Side-chain recognition on a DUF3168 domain-containing protein

The surface covered by the binder is mostly β-strand, bordered by loops, and belongs to a DUF3168 domain-containing protein from Hyphomicrobiales. It presents a mixture of nonpolar, polar and charged residues to an 85-residue minibinder, which meets it with strands and loops of its own. All structures and binding outcomes here are predictions, with no experimental measurement behind them.

Target sequence: MPLKLVVDAVEARLADGWAKCPVVGINLTGNTPKDGSPFVQVSYPVANNEQLTVGAPGQNVYRETGAFRILINWRRGKPIGPGLEWADELAALFRGREFGGIQTFAPGSPVIDDRNDEGNYFALSFAVPYQADILG

Starting binder sequence: GEIVVDVSRRDSAERIARKIQRALRRLGYDPSIMVYPDRHGRPADFFVFFPDRNGTYVVVLVNKNSKGFTQTFSDGSTLIVEQHN

Predicted structure:
């Protein structure tokens, strides 16, 4: 599980910077739309911690490194071009940024995430690598 | 530099991720693989995660559909995943 700092930073940036559809994450509690309209999910598949310094307790820098995944749920049978535009916009929101005490790096290229259990959706997803330094 | 990984039509997401991991290791990177399950607990998404030579972190997301893509790292290297036969 990522640091609360990371979740707070990522999901606040989504809440502030993305208004085109509901977003579901750990903090963001939007529901899957009942009418099949698009929605975005964020999850945190990679979180690693390491101590960077050696010193007195409470005076060491620890680094979390990891990645979060943005998943864009798009209705099956609709043109994919607008979904790719959303992927570009969401990637730009996080490409090489500093916010909320974290740094994000280059997002990966979107992949199709076609899960049969999604029913009327298919999805585009990409991951964003990050780091966060804390005193601990 | 270019890092070319050949995958087959029948390769699973796991096999693709492991091929990528081996190719990166041969070039001196230190990649790990993280597995994210589907809603039924089955392995679905694989995240190949590593620092590049600039100390910038890279993630490569791999699923069953990841059989033709490129990804450039901040150190100038490019991963090319190509499906052959």
């Amino acid at each position: 599980m990522p640091l609360k700092l990371v979740v707070d930073a990522v999901e606040a940036r989504l809440a502030d910077g993305w208004a085109k559809c509901p977003v579901v994450g750990i903090n963001l509690t939007g529901n899957t739309p009942k009418d099949g309209s698009p929605f975005v999910q964020v999850s945190y598949p990679v979180a690693n911690n390491e101590q960077l310094t050696v010193g007195a307790p409470g005076q060491n820098v620890y680094r979390e490194t990891g990645a979060f995944r943005i998943l864009i749920n798009w209705r099956r049978g609709k043109p994919i071009g607008p979904g790719l535009e959303w992927a570009d916009e969401l990637a730009a929101l996080f490409r090489g940024r500093e916010f909320g005490g974290i740094q994000t790096f280059a997002p990966g290229s979107p992949v199709i995430d076609d899960r049969n259990d999604e029913g009327n959706y298919f999805a585009l997803s990409f991951a964003v690598p990050y780091q966060a330094d804390i005193l601990g | 530099g270019e890092i070319v990984v050949d995958v087959s039509r029948r390769d699973s997401a796991e096999r693709i991720a492991r091929k990528i991991q081996r190719a990166l290791r041969r070039l001196g990177y230190d990649p790990s693989i993280m597995v994210y399950p589907d809603r039924h607990g089955r392995p679905a998404d694989f995240f190949v995660f590593f620092p590049d030579r600039n100390g910038t972190y890279v993630v490569v997301l791999v699923n069953k559909n990841s059989k033709g893509f490129t990804q450039t790292f901040s150190d100038g290297s490019t991963l090319i995943v190509e499906q052959h036969n």

Each candidate is made from the baseline, the best design so far, and is compared with it. Replacements are always in the binder, and the first baseline is the starting sequence.

1. The thing to know about Val59 to Trp with Thr70 to Leu is that the pair is predicted to weaken the interaction greatly. In the baseline, Val59 on strand 4 rests against the target's Ala67, Ala127, Val128 and Pro129, while Thr70 on strand 5 only grazes target Ser109. The candidate cannot be placed reliably. Crowding by the large indole ring is plausible, although the two effects are not separated here.

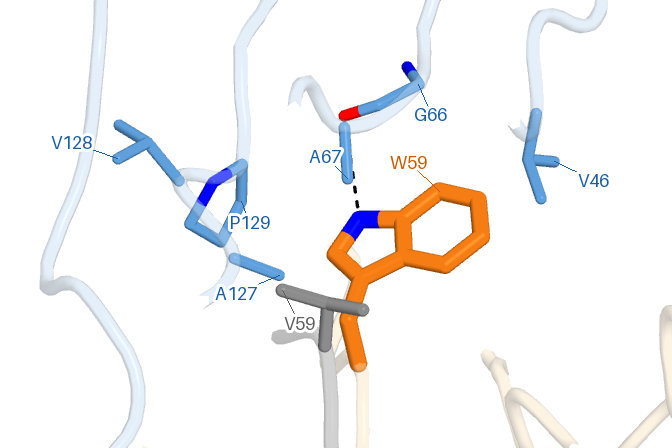
Val59 to Trp, with the old side chain gray, the new one orange and target residues, including Ala67, Ala127 and Pro129, blue. Throughout, dashed lines are the polar contacts of just the one model drawn; the text goes by what most predictions agree on, which may be fewer bonds.

2. The candidate assessed here carries Phe49 to Ser and Val59 to Phe, and its predicted binding is far weaker than the baseline's. Phe49, on strand 3, ordinarily covers the target's Val46, Thr65 and Gly66. No dependable complex emerges. Serine may leave that patch bare while phenylalanine overfills the space at position 59, and either could account for the loss.

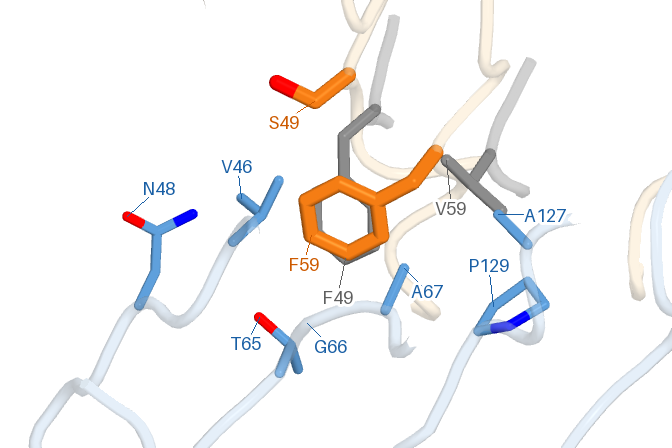
Phe49 to Ser and Val59 to Phe, with target Val46, Gly66, Ala67 and Ala127.

3. The computed verdict on Tyr57 to Phe with Asn65 to Trp is sharply reduced binding. On strand 4, either ring at position 57 lies against the target's Thr65 and Phe105. The binder's loop residue Asn65, however, gives up a hydrogen bond to the backbone of target Ile112, and tryptophan lies along target Asp113, Asp114 and Arg115 instead. Trading that bond for a bulky ring among charged residues is the likelier cause, though it is not isolated.

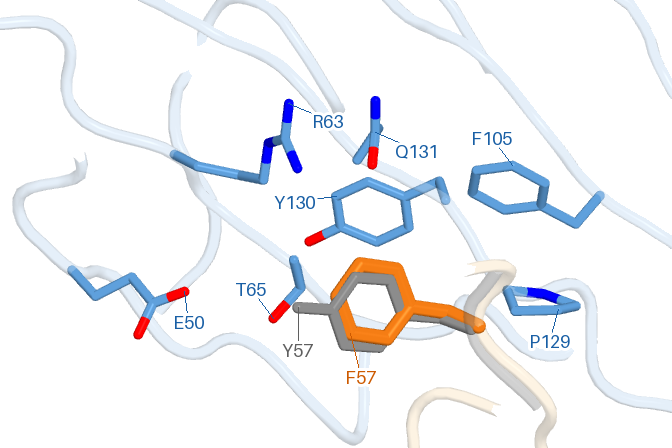
Tyr57 to Phe, with target Thr65, Phe105 and Pro129.

4. With Phe49 to Leu, the binder is predicted to hold the target far less firmly. The ring over target Val46, Thr65 and Gly66 is gone, and no trustworthy binding geometry remains. Leucine is also nonpolar, so hydrophobicity alone seems insufficient. Glycine leaves the backbone exposed, and a flat ring may cover it better than a branched chain can.

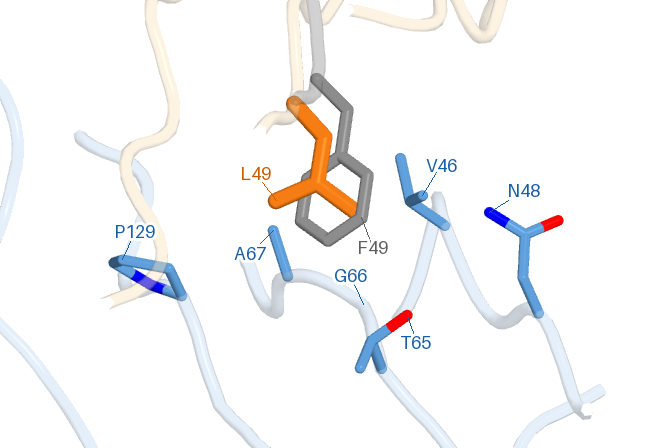
Phe49 to Leu, with target Val46, Thr65 and Gly66.

5. Should the binder carry Thr56 to Glu and Ser66 to Trp, its affinity is expected to fall. Position 56, on strand 4, still meets target Phe105, and loop position 66 only brushes target Val111 despite its added bulk. Elsewhere, binder Leu61 loses contact with the target's Ser125 and Phe126. The pair may disturb the seating of strand 4, but neither replacement can be singled out.

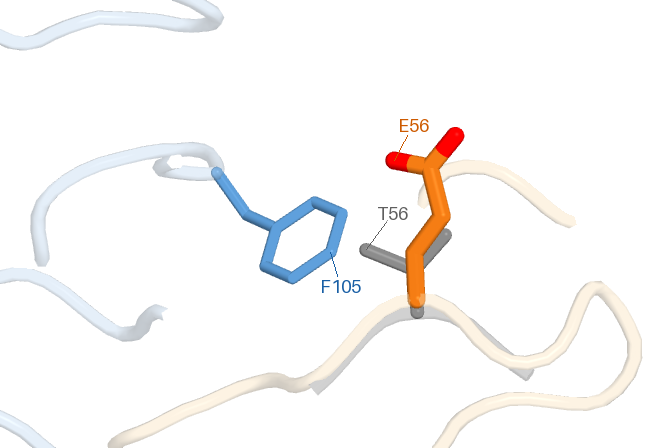
Thr56 to Glu beside target Phe105.

6. The thing to know about Phe49 to Met is that it greatly weakens the modelled interaction. Where phenylalanine covers target Val46, Thr65 and Gly66, methionine leaves the binder's placement uncertain. A flexible nonpolar chain apparently substitutes no better than leucine, which again suggests a need for the ring's shape.

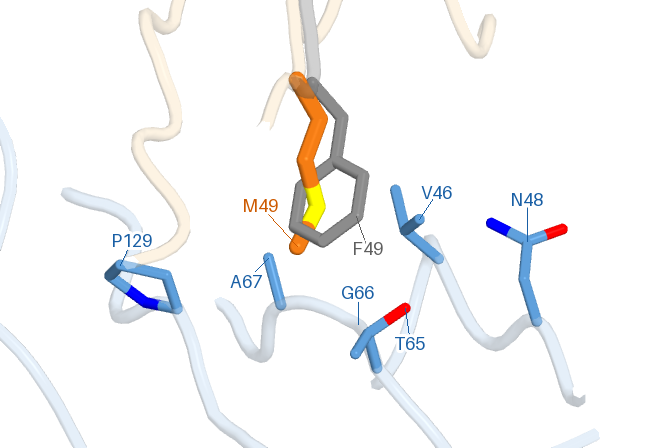
Phe49 to Met, with target Val46, Thr65 and Gly66.

7. It is the Met34 to Phe candidate that is assessed here, and its predicted binding is stronger than the baseline's. Both side chains reach from strand 2 to the target's Val46. Since the partner is unchanged, the gain may come from a broader, more rigid nonpolar surface against the valine. This candidate becomes the baseline.

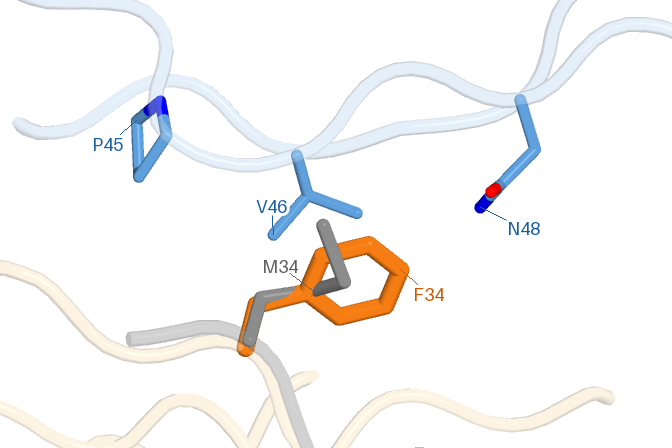
Met34 to Phe, with target Pro45, Val46 and Asn48.

8. The verdict on Tyr57 to Trp with Gln71 to Phe is reduced binding in the prediction. Tryptophan keeps tyrosine's partners, target Thr65 and Phe105, without adding any. On strand 5, Gln71 lightly touches the target's Gly108 and Ser109, whereas phenylalanine finds no lasting contact. The larger rings seem to bring nothing useful, though the cost could lie with either.

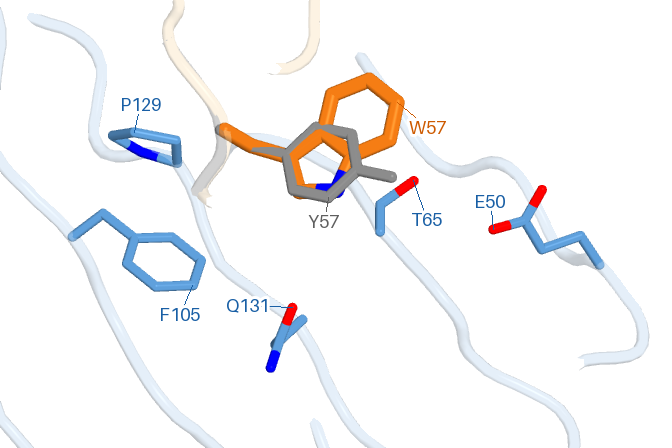
Tyr57 to Trp, with target Thr65, Phe105 and Pro129.

9. With Phe49 to Ile, the modelled binder holds the target much less firmly. Isoleucine still reaches target Val46 and Gly66 but no longer Thr65, and the neighbouring binder residue Phe47 parts from target Arg69. The ring at position 49 therefore appears both to span its own patch and to support the packing next door.

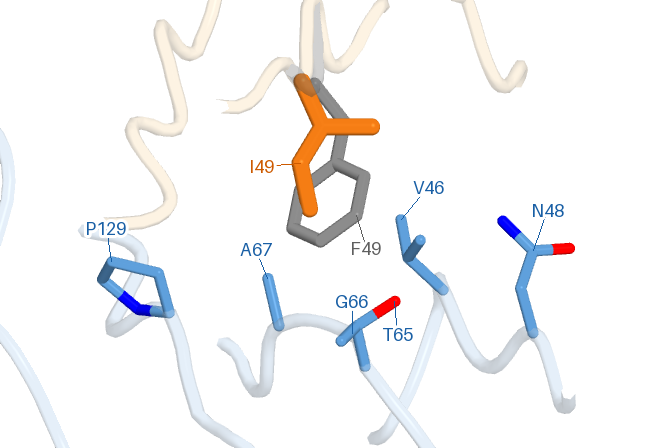
Phe49 to Ile, with target Val46, Thr65 and Gly66.

10. Should the binder carry both Phe49 to Ile and Tyr57 to Phe, its affinity is predicted to fall steeply. Ile49 again misses target Thr65, while Phe57 keeps that threonine but loses target Phe105. Isoleucine alone already brings a large penalty, so little can be concluded about the tyrosine hydroxyl.

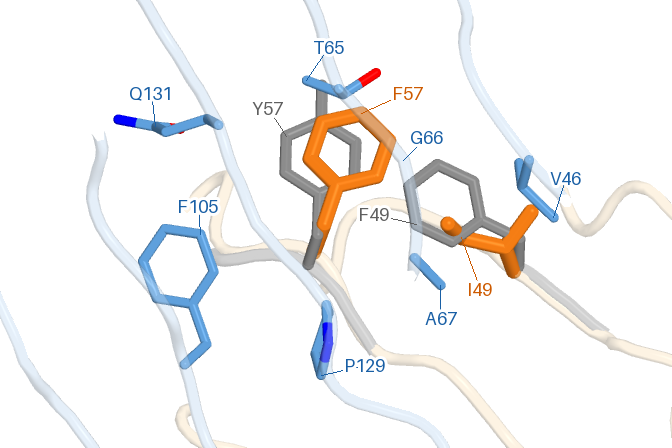
Phe49 to Ile and Tyr57 to Phe, with target Val46, Thr65 and Phe105.

11. The thing to know about Phe47 to Ile is that it is expected to weaken the interaction severely. From strand 3, phenylalanine reaches the target's Pro45, Val46, Arg69 and Ala127, of which isoleucine retains only Pro45 and Val46. A new hydrogen bond between binder Tyr36 and target Ser43 does not make up the difference. The shorter side chain probably cannot bridge the target's strands as the ring does.

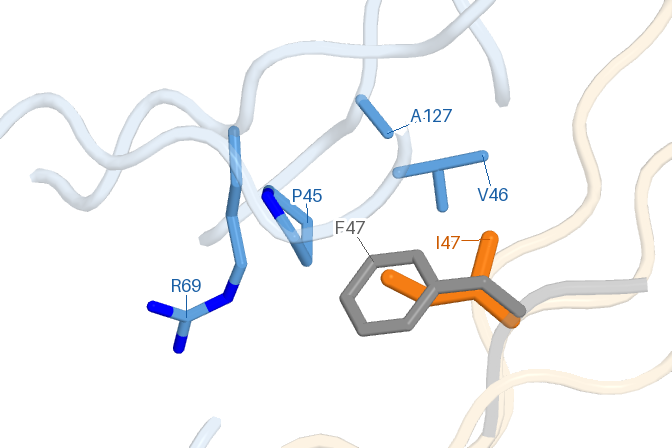
Phe47 to Ile, with target Pro45, Val46, Arg69 and Ala127.

12. It is Val59 to Trp alone that is assessed here, and computed binding is far weaker than that of the baseline. Valine fits against target Ala67, Ala127 and Pro129, but the tryptophan candidate has no well-defined bound arrangement. This replacement is thus damaging without any change at position 70. The two proteins probably approach too closely over these alanines to admit an indole.

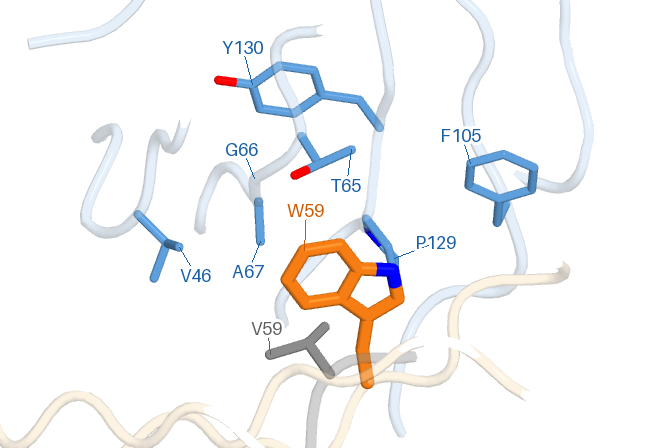
Val59 to Trp, with target Gly66, Ala67 and Pro129.

13. The predicted verdict on Phe49 to Ile with Val59 to Met is greatly reduced binding. The original residues cover adjoining ground, from target Val46 and Gly66 across to Ala127 and Pro129. With both replaced, the binder cannot be positioned with confidence. Because Ile49 alone still permits a defined complex, methionine's extra length may be a further burden.

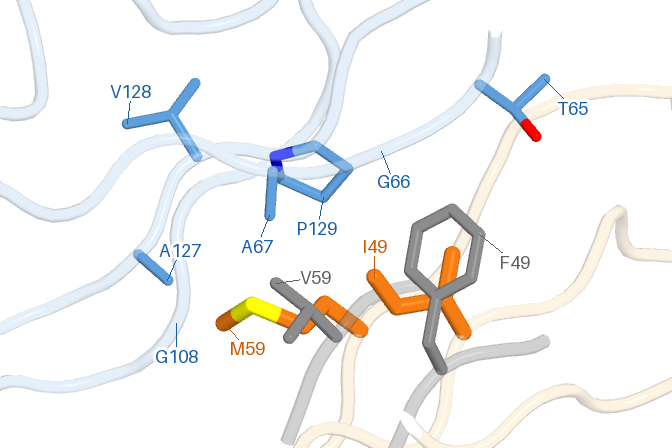
Phe49 to Ile and Val59 to Met, with target Gly66, Ala67, Ala127 and Pro129.

14. With Arg39 to Gly and Val58 to Thr, the binder is predicted to hold the target about as firmly as before. Glycine removes a salt bridge from a binder loop to target Glu118, while position 58 on strand 4 continues to skim target Pro129. Binder Leu61 gains contact with target Arg69 and Ala127. Either the salt bridge contributes little or the new packing offsets its loss. Neither replacement is retained.

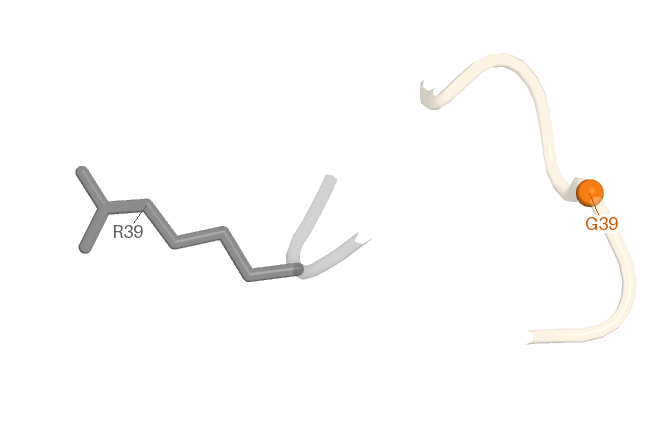
Arg39 to Gly, with the old binder laid onto the new pose and no target residue near enough to draw.

15. Should the binder carry Tyr36 to Trp and Val58 to Gln, its affinity is expected to rise. On strand 2, tryptophan rests on target Pro45 as tyrosine does, and position 58 remains at the fringe of target Pro129. Binder Gln71 now settles against target Gly108. These modest changes do not clearly explain the gain or assign it to one replacement. Both enter the baseline.

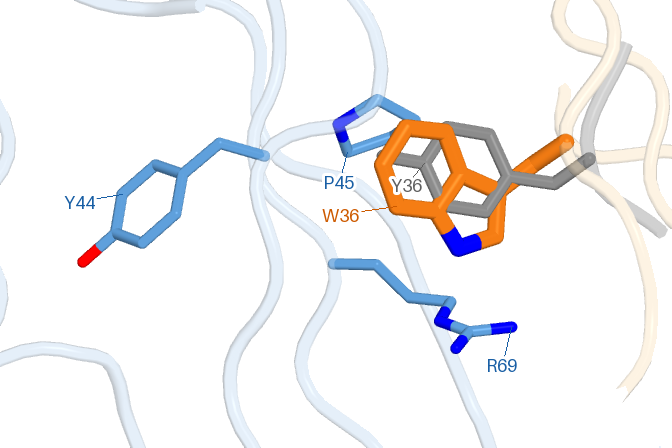
Tyr36 to Trp, with target Tyr44, Pro45 and Arg69.

16. The thing to know about Trp36 to Glu with Tyr57 to Pro is that the pair strengthens the predicted interaction. Glutamate keeps the contact with target Pro45 and adds a hydrogen bond to target Ser43 and a salt bridge to target Arg69. Proline retains the target's Thr65 and Phe105 and also reaches Pro129, although binder Phe34 loses a contact with target Asn48. Charge complementarity and compact packing may both contribute, in unknown proportions. Both replacements are carried forward.

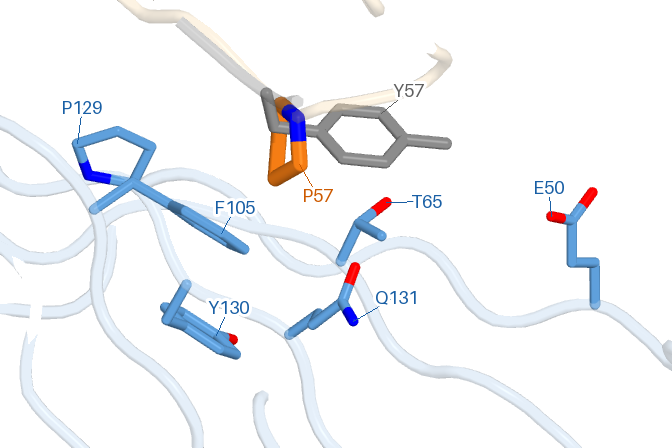
Tyr57 to Pro, with target Thr65, Phe105 and Pro129.

17. The candidate assessed here carries Phe34 to His and Arg39 to Lys, and its computed binding is roughly on par with the baseline's. Histidine still presents a ring to target Val46, and lysine preserves the salt bridge to target Glu118. Each plausibly conserves the relevant property, shape in one case and charge in the other. The baseline stands.

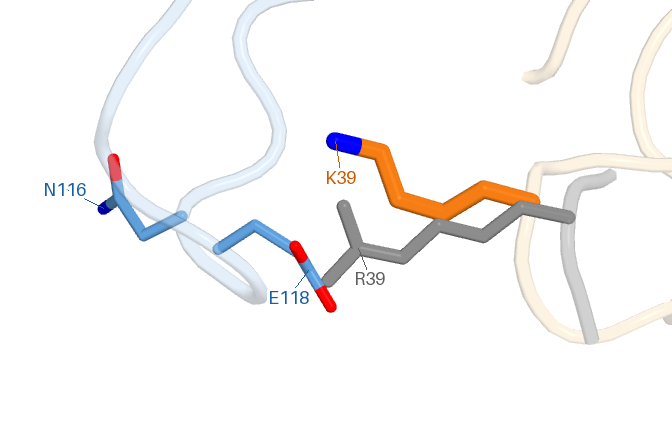
Arg39 to Lys, with target Asn116 and Glu118.

18. The modelled verdict on Phe47 to Lys with Thr56 to Met is much reduced binding. In the baseline, Phe47 lies against target Pro45, Arg69 and Ala127, and Thr56 against target Phe105. The candidate yields no reliable complex. Lysine would remove the ring and bring a positive charge near the target's arginine, a likely liability, though a contribution from methionine cannot be excluded.

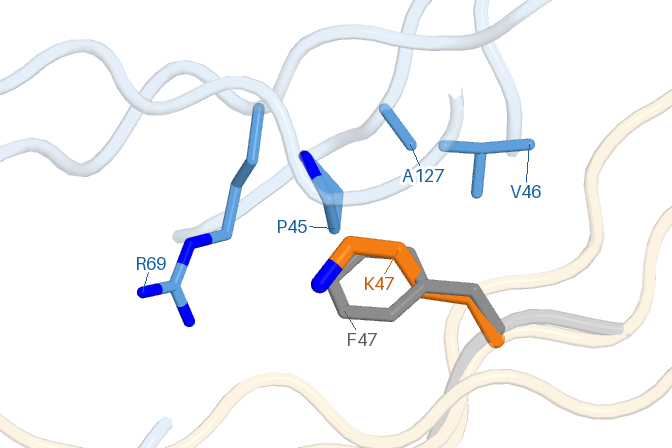
Phe47 to Lys, laid onto the earlier design's pose, with target Pro45, Val46, Arg69 and Ala127.

The best design of the series is candidate 16, which has a confidently modelled interface and is predicted to bind far better than the start. Its net replacements are Met34 to Phe, Tyr36 to Glu, Tyr57 to Pro and Val58 to Gln.

Final binder sequence: GEIVVDVSRRDSAERIARKIQRALRRLGYDPSIFVEPDRHGRPADFFVFFPDRNGTPQVVLVNKNSKGFTQTFSDGSTLIVEQHN

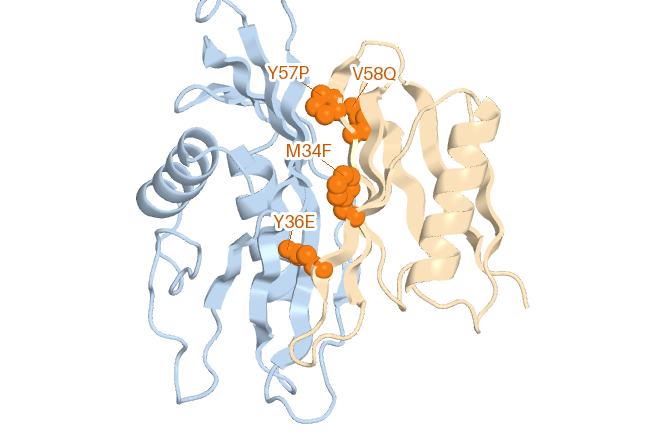
The final complex, with the target pale blue, the binder pale orange and side chains that differ from the start as orange spheres.

Against this target, the predictions favor a nonpolar centre of closely matched shape. Binder position 49 is best served by phenylalanine over target Val46, Thr65 and Gly66, and position 47 by phenylalanine across target Pro45, Arg69 and Ala127. Position 59 suits a compact valine against target Ala67, Ala127 and Pro129. At position 34, phenylalanine is preferred to methionine beside target Val46, and histidine appears tolerated.

Around that centre, the favored design pairs glutamate at position 36, facing target Ser43 and Arg69, with proline at 57, facing target Thr65, Phe105 and Pro129, although their benefit is seen only jointly. It also keeps binder Leu61 against target Val111, Ser125 and Phe126, a salt bridge from binder Asp45 to target Arg69, and hydrogen bonds from binder Asn63 and Asn65 to the backbone of target Ile112. None of these is tested alone. The positive charge at position 39 seems less critical.

The predictions weigh most clearly against aliphatic substitutes for the rings at binder positions 47 and 49 and against bulk at 59. On the weaker evidence of paired replacements, they also discourage a positive charge at 47 and the loss of the hydrogen-bonding side chain at 65.